# Mutating a nanobody against a DUF3006 protein

The target was a DUF3006 domain-containing protein from Eubacteriales.

Target sequence: MEVIKDCQSHVVCFVDAKTGLLESKYKKQITRMVIPIGSEITIIRDETQTVIKRISESAFEVLSSLAAA

Starting nanobody, numbered sequentially along the chain: QVQLVESGGGSVQAGGSLRLSCAASGYTSSIRAMGWFRQAPGKEREGVAALNTRNNIIYYADSVKGRFTVSLDNAKNTVYLQMNSLKPEDTALYYCAATSRRGIAGLSVSDYKYWGQGTQVTVSA

The predicted pose of the binder on its target:
Amino acid sequence: MEVIKDCQSHVVCFVDAKTGLLESKYKKQITRMVIPIGSEITIIRDETQTVIKRISESAFEVLSSLAAA
Amino acid sequence: QVQLVESGGGSVQAGGSLRLSCAASGYTSSIRAMGWFRQAPGKEREGVAALNTRNNIIYYADSVKGRFTVSLDNAKNTVYLQMNSLKPEDTALYYCAATSRRGIAGLSVSDYKYWGQGTQVTVSA
Repeated sequence: MEVIKDCQSHVVCFVDAKTGLLESKYKKQITRMVIPIGSEITIIRDETQTVIKRISESAFEVLSSLAAA
Repeated sequence: QVQLVESGGGSVQAGGSLRLSCAASGYTSSIRAMGWFRQAPGKEREGVAALNTRNNIIYYADSVKGRFTVSLDNAKNTVYLQMNSLKPEDTALYYCAATSRRGIAGLSVSDYKYWGQGTQVTVSA
């Protein structure tokens, strides 16, 4: 699995592009899901918002910005 | 050591397109990510787009969403930036960057160890 960072270089999740598996950890909770091709998830943390989109069987696309207020 | 050489910069009118290329040489088998950064006069260098070479995790700055596409030709160790719908705000010196560190490359300048000399992109209104 590969690390995904936000625009402040903080880890937001782990992904596997071949399977579409996404793993996110928060306060000892672990969330796992499989992201369909063409679908996206947004992870919002205190200061950042990160959109993670599965674009193919081999690739994820990441957009991260400072969170709105 | 890794050396990076950018090409493809130039002048274009707003709405136009350019394609940047960055060829890597040296110990290229160690490269884990490649990307593009830009610096406008009086501003800090900022991340534009980057690609993890092993698993195709692709990062884009929000300001270029839907207009720029980063891609990689592994056989040539060359990363490309296709820039469409260019705006005057895209005017900057564009740098190619690379790193050999595992699984950590996003759009932060500190993620990248190797840097090219830059290629100028100028977009006229």

All structures and outcomes described here were computed, and none was verified by experiment.

## Trial 1: Leucine in place of Ile58, valine in place of Ile104 and Asp111

These mutations, at position 58 in the nanobody's CDR2 and positions 104 and 111 in CDR3, gave a poorer predicted binder. Neither the variant nor the starting design could be placed reliably on the target, so contacts offered no explanation. The starting design remained the template.

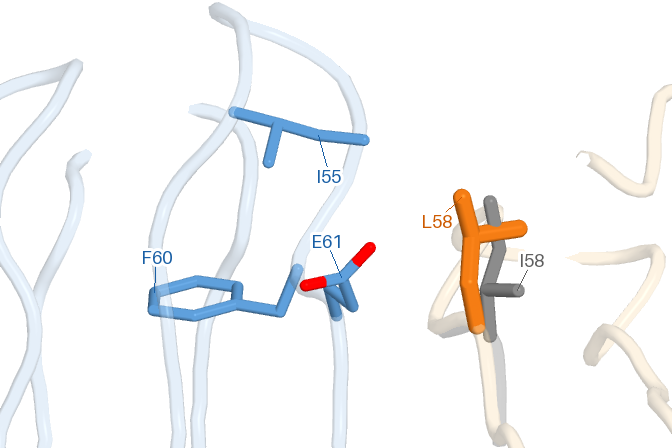
Leucine in place of Ile58 near target Ile55, Phe60 and Glu61, with the old side chain gray, the new one orange and target residues blue. Here and below, any dashes link polar atoms that lie close in one sampled model; the description keeps to bonds found in a majority of the models.

## Trial 2: Phenylalanine in place of Tyr59

Phenylalanine at this CDR2 position made a poorer predicted binder and was dropped. The mutation removed only a hydroxyl group, but with the binding mode still uncertain, no particular lost contact could be blamed.

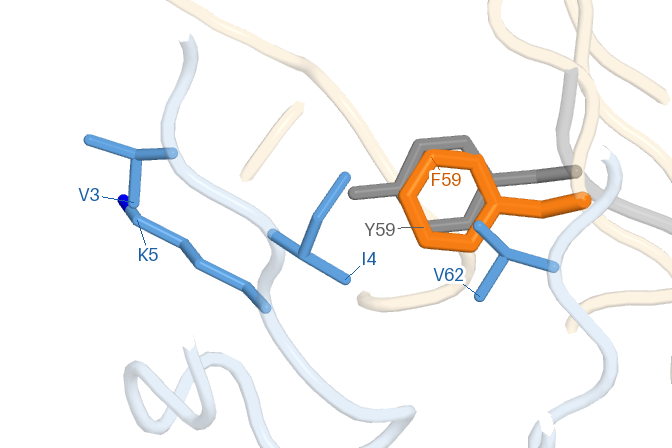
Phenylalanine in place of Tyr59, with target Val3, Ile4, Lys5 and Val62.

## Trial 3: Methionine in place of Ser108

A better predicted binder came from methionine at this CDR3 position, and it became the template. The model now settled on a binding mode, in which Met108 grazed Cys7 and Ser9 in a target loop. Its longer reach may have helped, although such light contact hardly explained the gain.

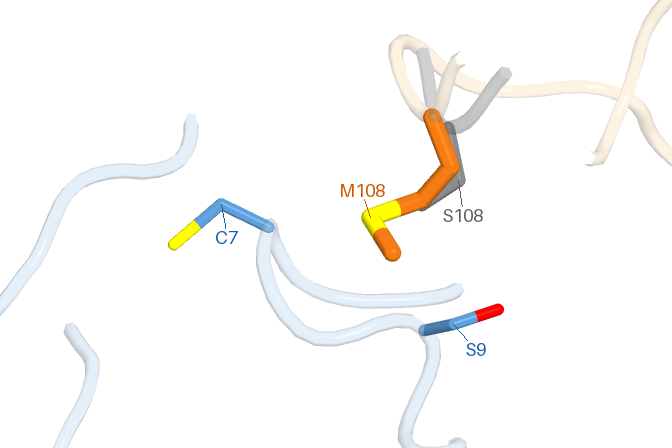
Methionine in place of Ser108, with target Cys7 and Ser9.

## Trial 4: Serine in place of Gly103

The serine variant was a poorer predicted binder and was set aside. Gly103, in CDR3, had made no consistent contact with the target, while serine just brushed target Lys5. That small difference did not account for the decline.

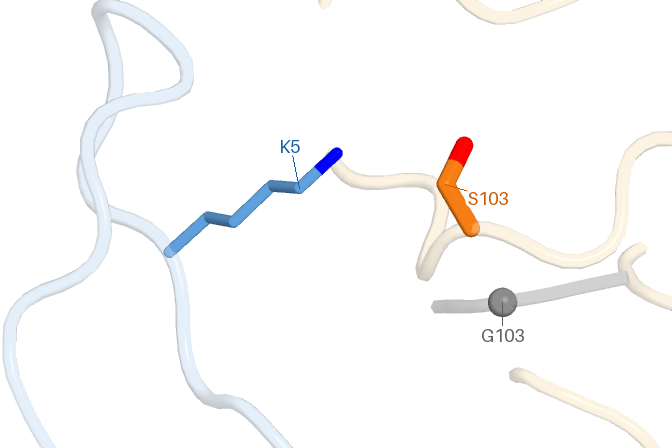
Serine in place of Gly103, with target Lys5.

## Trial 5: Asparagine in place of Arg54, glycine in place of Ile104, lysine in place of Met108

Together these mutations produced a far better predicted binder, the new template. In CDR2, Arg54 had lacked a lasting contact, whereas the short, polar Asn54 formed a hydrogen bond to target Glu2. Nanobody Asn55 let go of that glutamate, and its neighbor Asn56 left target Ala59.

In CDR3, Gly104 gave up isoleucine's packing against target Val3 but kept the backbone hydrogen bond to target Lys5. Lys108 lay against target Gln8, and the nanobody's Asp111 gained a hydrogen bond to target Ser9. This trial alone could not divide the credit among the three mutations.

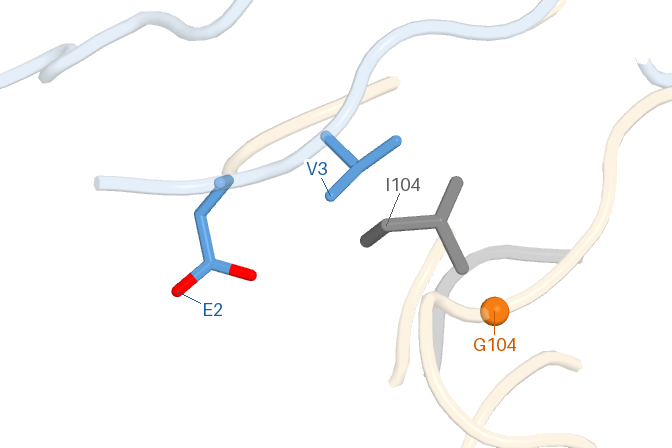
Glycine in place of Ile104, with target Glu2 and Val3.

## Trial 6: Glutamate in place of Asp111

Lengthening this acidic side chain by one carbon gave a far poorer predicted binder, which was rejected. Glu111 kept the hydrogen bond to target Ser9 and even added a salt bridge to target Lys5. Meanwhile, nanobody Asn55 returned to target Glu2 and Asn56 to target Ala59. The local contacts did not explain the loss, though the distant changes suggested that the nanobody sat differently.

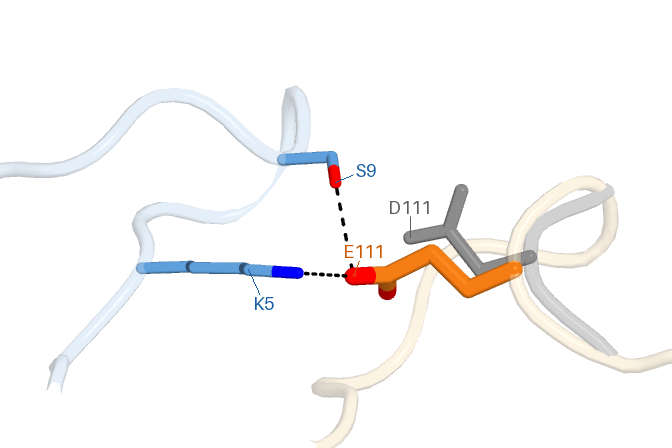
Glutamate in place of Asp111, with target Lys5 and Ser9.

## Trial 7: Glutamine in place of Tyr59, alanine in place of Gly103, asparagine in place of Asp111

This combination was a far poorer predicted binder, and the template stood. No dependable binding mode remained. In the template, Tyr59 had hydrogen-bonded to the backbone of target Lys5 and packed against target Val62, a double role suited to a ring with a polar tip. Losing it was a plausible cause, but Gly103's light contacts and Asp111's bond to target Ser9 were also at stake.

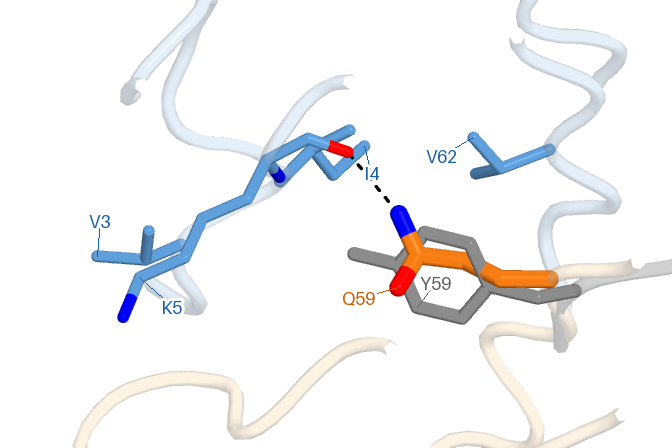
Glutamine in place of Tyr59, with target Val3, Ile4, Lys5 and Val62.

## Trial 8: Leucine in place of Ile57, lysine in place of Arg101, valine in place of Asp111

The three mutations yielded a far poorer predicted binder and were discarded. Leu57, in CDR2, packed against target Glu2 and Ile4 as isoleucine had. In CDR3, Lys101 lost arginine's faint contact with target Lys5, and nonpolar Val111 only skimmed target Ser9.

Nanobody Lys108 gained a hydrogen bond to the backbone of target Gln8, but three others disappeared: from Asn56 to the backbone of target Ser58, and from Tyr59 and Gly104 to target Lys5. This wider loosening may have mattered more than any one side chain.

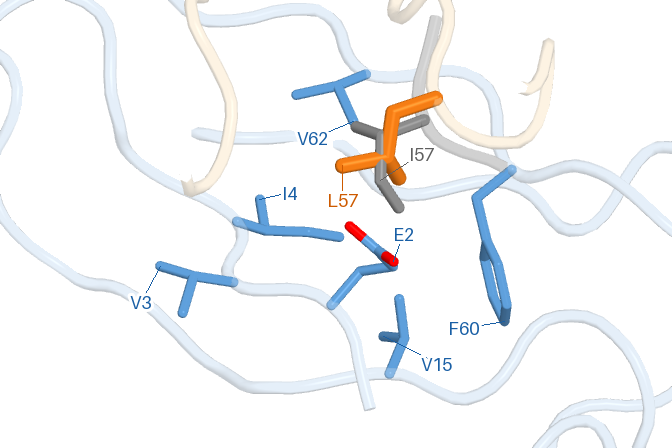
Leucine in place of Ile57, with target Glu2, Val3, Ile4, Val15, Phe60 and Val62.

## Trial 9: Lysine in place of Asn54

With lysine here, the nanobody was a far poorer predicted binder, so asparagine stayed. A positive charge might seem a natural partner for target Glu2, yet Lys54 made no persistent contact. Nanobody Asn55 engaged the glutamate instead, and Asn56 packed against target Ser58.

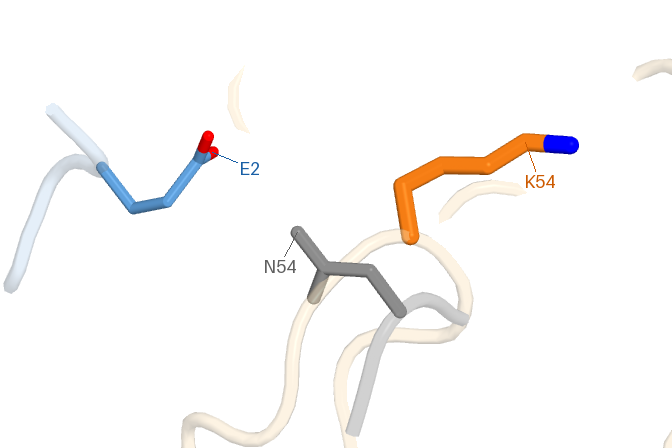
Lysine in place of Asn54, with target Glu2.

## Trial 10: Arginine in place of Asn54

Restoring the original arginine gave a far poorer predicted binder and left the template unchanged. As with lysine, the hydrogen bond to target Glu2 vanished and nanobody Asn55 and Asn56 changed their contacts. This reversal isolated one mutation from trial 5 and showed that Asn54 mattered to that template, probably because its short amide met Glu2 at a suitable distance.

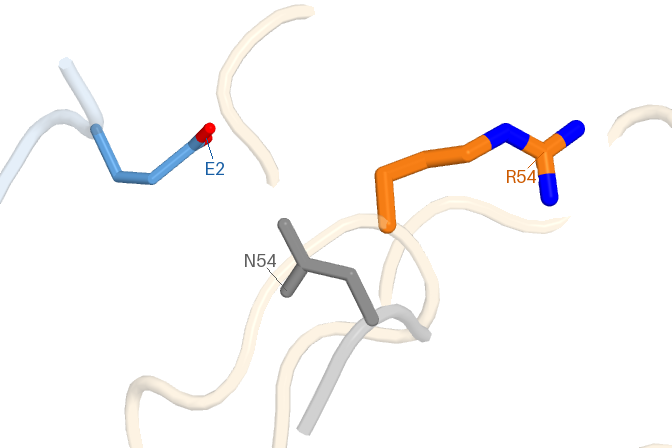
Arginine in place of Asn54, with target Glu2.

## Trial 11: Histidine in place of Asn56

Histidine at this CDR2 position made a better predicted binder and was carried forward. Like asparagine, it packed against target Glu2 and Ala17 and paired its backbone with that of target Phe60. It exchanged a hydrogen bond to the backbone of target Ser58 for packing against that residue, and added a hydrogen bond to Glu2, which nanobody Ile57 no longer touched. The imidazole ring probably suited the site by offering both a flat surface and a hydrogen bond donor.

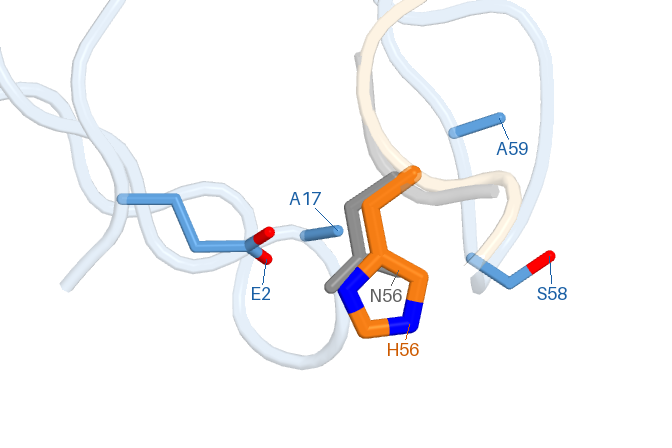
Histidine in place of Asn56, with target Glu2, Ala17, Ser58 and Ala59.

## Trial 12: Arginine in place of Asp111

Reversing this charge gave a predicted binder about as good as the template, which was retained. Arg111 rested against target Ser9 where aspartate had hydrogen-bonded to it. Neither that bond nor the negative charge therefore appeared essential.

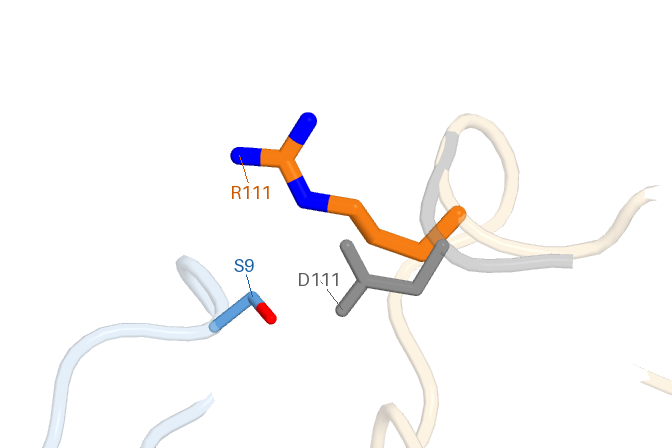
Arginine in place of Asp111, with target Ser9.

## Trial 13: Tyrosine in place of His56, threonine in place of Lys108, tryptophan in place of Asp111

The result was a far poorer predicted binder, and none of the mutations was kept. Tyr56 preserved the contacts with target Ala17, Ser58 and Phe60 but lost Glu2 entirely. Thr108 hydrogen-bonded to target Ser9, giving up lysine's packing and its bond to the backbone of target Gln8. Trp111 left Ser9 to lie against target Lys5. Both loops thus lost polar contacts, and no single mutation could be held responsible.

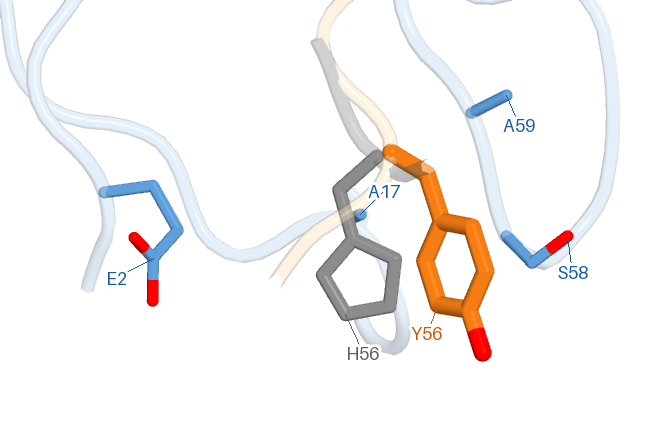
Tyrosine in place of His56, with target Glu2, Ala17, Ser58 and Ala59.

## Trial 14: Asparagine in place of His56, lysine in place of Ile58, aspartate in place of Lys108

A far poorer predicted binder emerged from this set, so the template was kept. Asn56 held its backbone bond to target Phe60 but packed against target Ala59, away from Glu2, Ala17 and Ser58. Nanobody Asn55 again displaced Asn54 from Glu2.

Lys58 preserved isoleucine's backbone pairing with target Phe60 and Val62, and nanobody Tyr60 added a backbone bond to target Ser64. Asp108 still packed against the target loop, bonding to the backbone of Ser9 instead of Gln8. Intact strand pairing was evidently not enough.

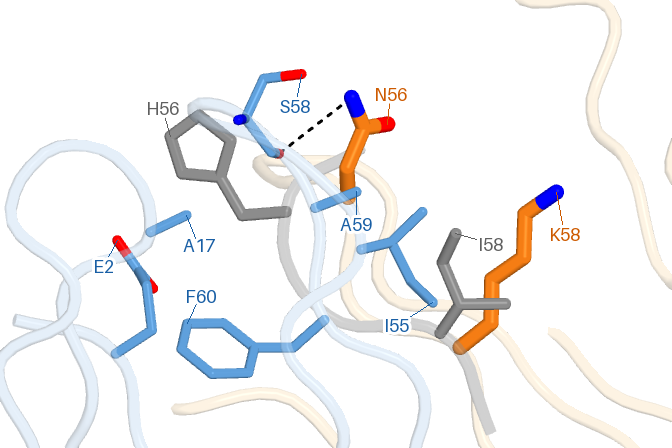
Asparagine in place of His56 and lysine in place of Ile58, with target Glu2, Ala17, Ile55, Ser58, Ala59 and Phe60.

## Trial 15: Histidine in place of Asn54

This mutation gave a far poorer predicted binder and was not adopted. His54 found no stable contact, and nanobody Asn55 took over target Glu2. His56 also lost target Glu2 and Ala17, packing against Ala59 instead. Like lysine and arginine, histidine may have been too large to preserve the arrangement around the glutamate.

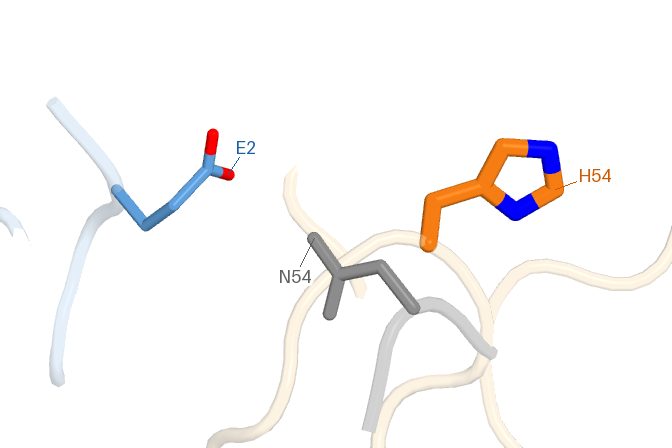
Histidine in place of Asn54, with target Glu2.

## Trial 16: Tyrosine in place of Asn54, methionine in place of Ile57, leucine in place of Ile58

These CDR2 mutations made a far poorer predicted binder and were abandoned. The variant could not be positioned with confidence. In the template, Asn54 had bonded to target Glu2, Ile57 had packed against target Ile4, and Ile58 had paired with the target strand. Bulky Tyr54 fitted the earlier pattern at that position, but the other mutations could have contributed.

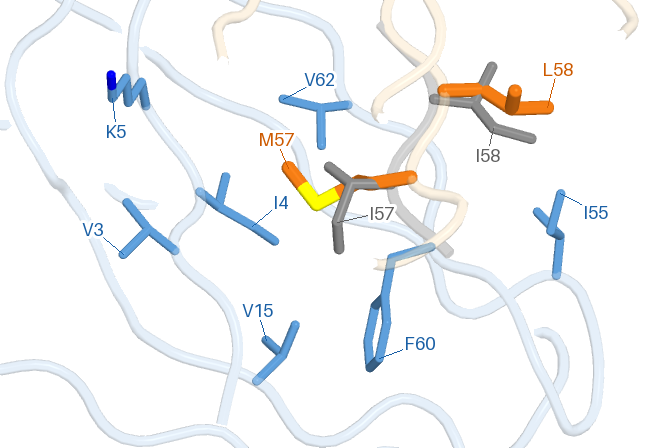
Methionine in place of Ile57 and leucine in place of Ile58, overlaid on the template's pose, with target Val3, Ile4, Lys5, Val15, Ile55, Phe60 and Val62.

## Trial 17: Histidine in place of Gly104

The histidine variant was a poorer predicted binder, and glycine remained. The backbone hydrogen bond to target Lys5 gave way to a glancing contact. Isoleucine had supported that bond in an earlier template, so having a side chain did not in itself prevent it.

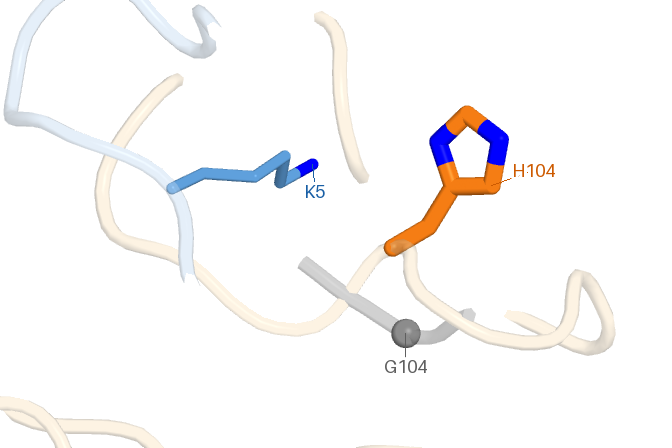
Histidine in place of Gly104, with target Lys5.

## Trial 18: Aspartate in place of Gly103

Aspartate left the nanobody neither a better nor a poorer predicted binder, and the template did not change. Glycine had brushed target Val3, while aspartate brushed both Val3 and Lys5 without forming a salt bridge. The position seemed peripheral, although serine had been unfavorable in an earlier template.

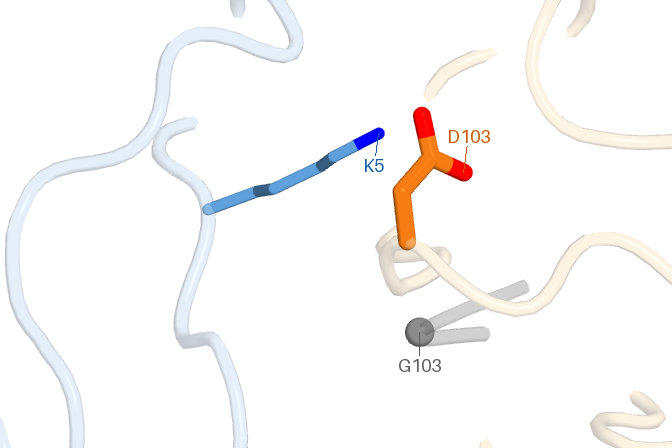
Aspartate in place of Gly103, with target Lys5.

## Trial 19: Glutamate in place of Gly104

Glutamate here produced a poorer predicted binder and was not kept. It formed a salt bridge with target Lys5 but, like histidine, lost the backbone hydrogen bond. That bond was probably worth more than an exposed charge pair.

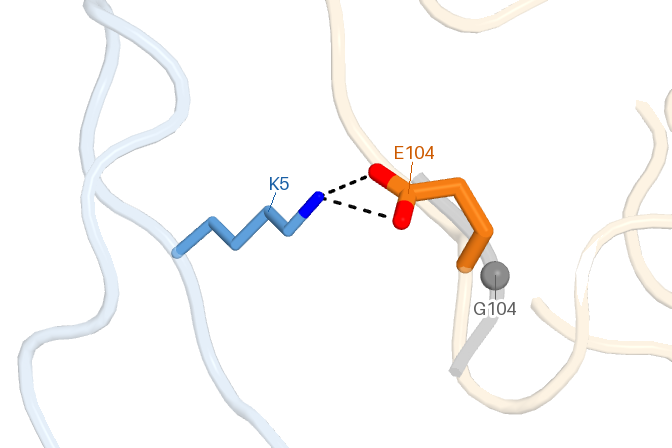
Glutamate in place of Gly104, with target Lys5.

## The final design

The best design was the template from trial 11, a far better predicted binder than the start, with a confidently modelled interface. It carried asparagine in place of Arg54, histidine in place of Asn56, glycine in place of Ile104 and lysine in place of Ser108.

Final sequence: QVQLVESGGGSVQAGGSLRLSCAASGYTSSIRAMGWFRQAPGKEREGVAALNTNNHIIYYADSVKGRFTVSLDNAKNTVYLQMNSLKPEDTALYYCAATSRRGGAGLKVSDYKYWGQGTQVTVSA

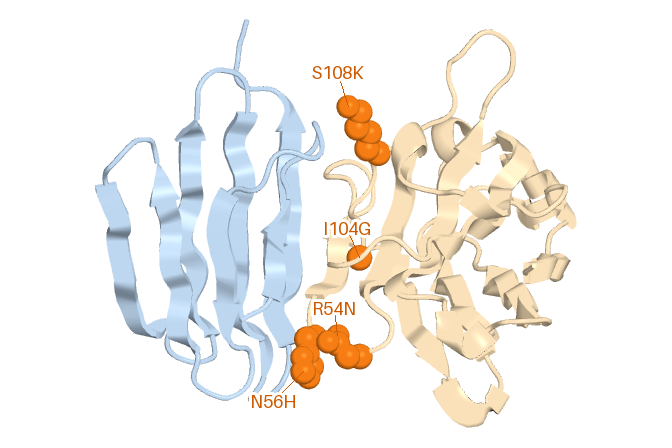
The final complex, with the target pale blue, the nanobody pale orange and side chains that differ from the start as orange spheres.

## What the predictions favored

The predictions favored a binder that paired with the target's strand, using the backbones of nanobody residues 56, 58 and 60 against target Phe60 and Val62. Around this pairing, Ile57 supplied a nonpolar surface for target Ile4, and Tyr59 a ring for target Val62 and a hydrogen bond to the Lys5 backbone. Framework Tyr60 and Lys65 packed against target Glu61 and Leu63.

The clearest side-chain preferences surrounded target Glu2: a small amide at nanobody position 54 and a hydrogen-bonding histidine ring at 56. In CDR3, the predictions favored glycine at 104, with its backbone bonded to target Lys5, and a long side chain at 108 against the target's Cys7 to Ser9 loop, although lysine was never tested alone there. Position 111 accepted aspartate or arginine beside target Ser9.

The changes to avoid were larger residues at 54, histidine at 104, and glutamate at 104 or 111, where salt bridges to target Lys5 came with poorer predicted binding.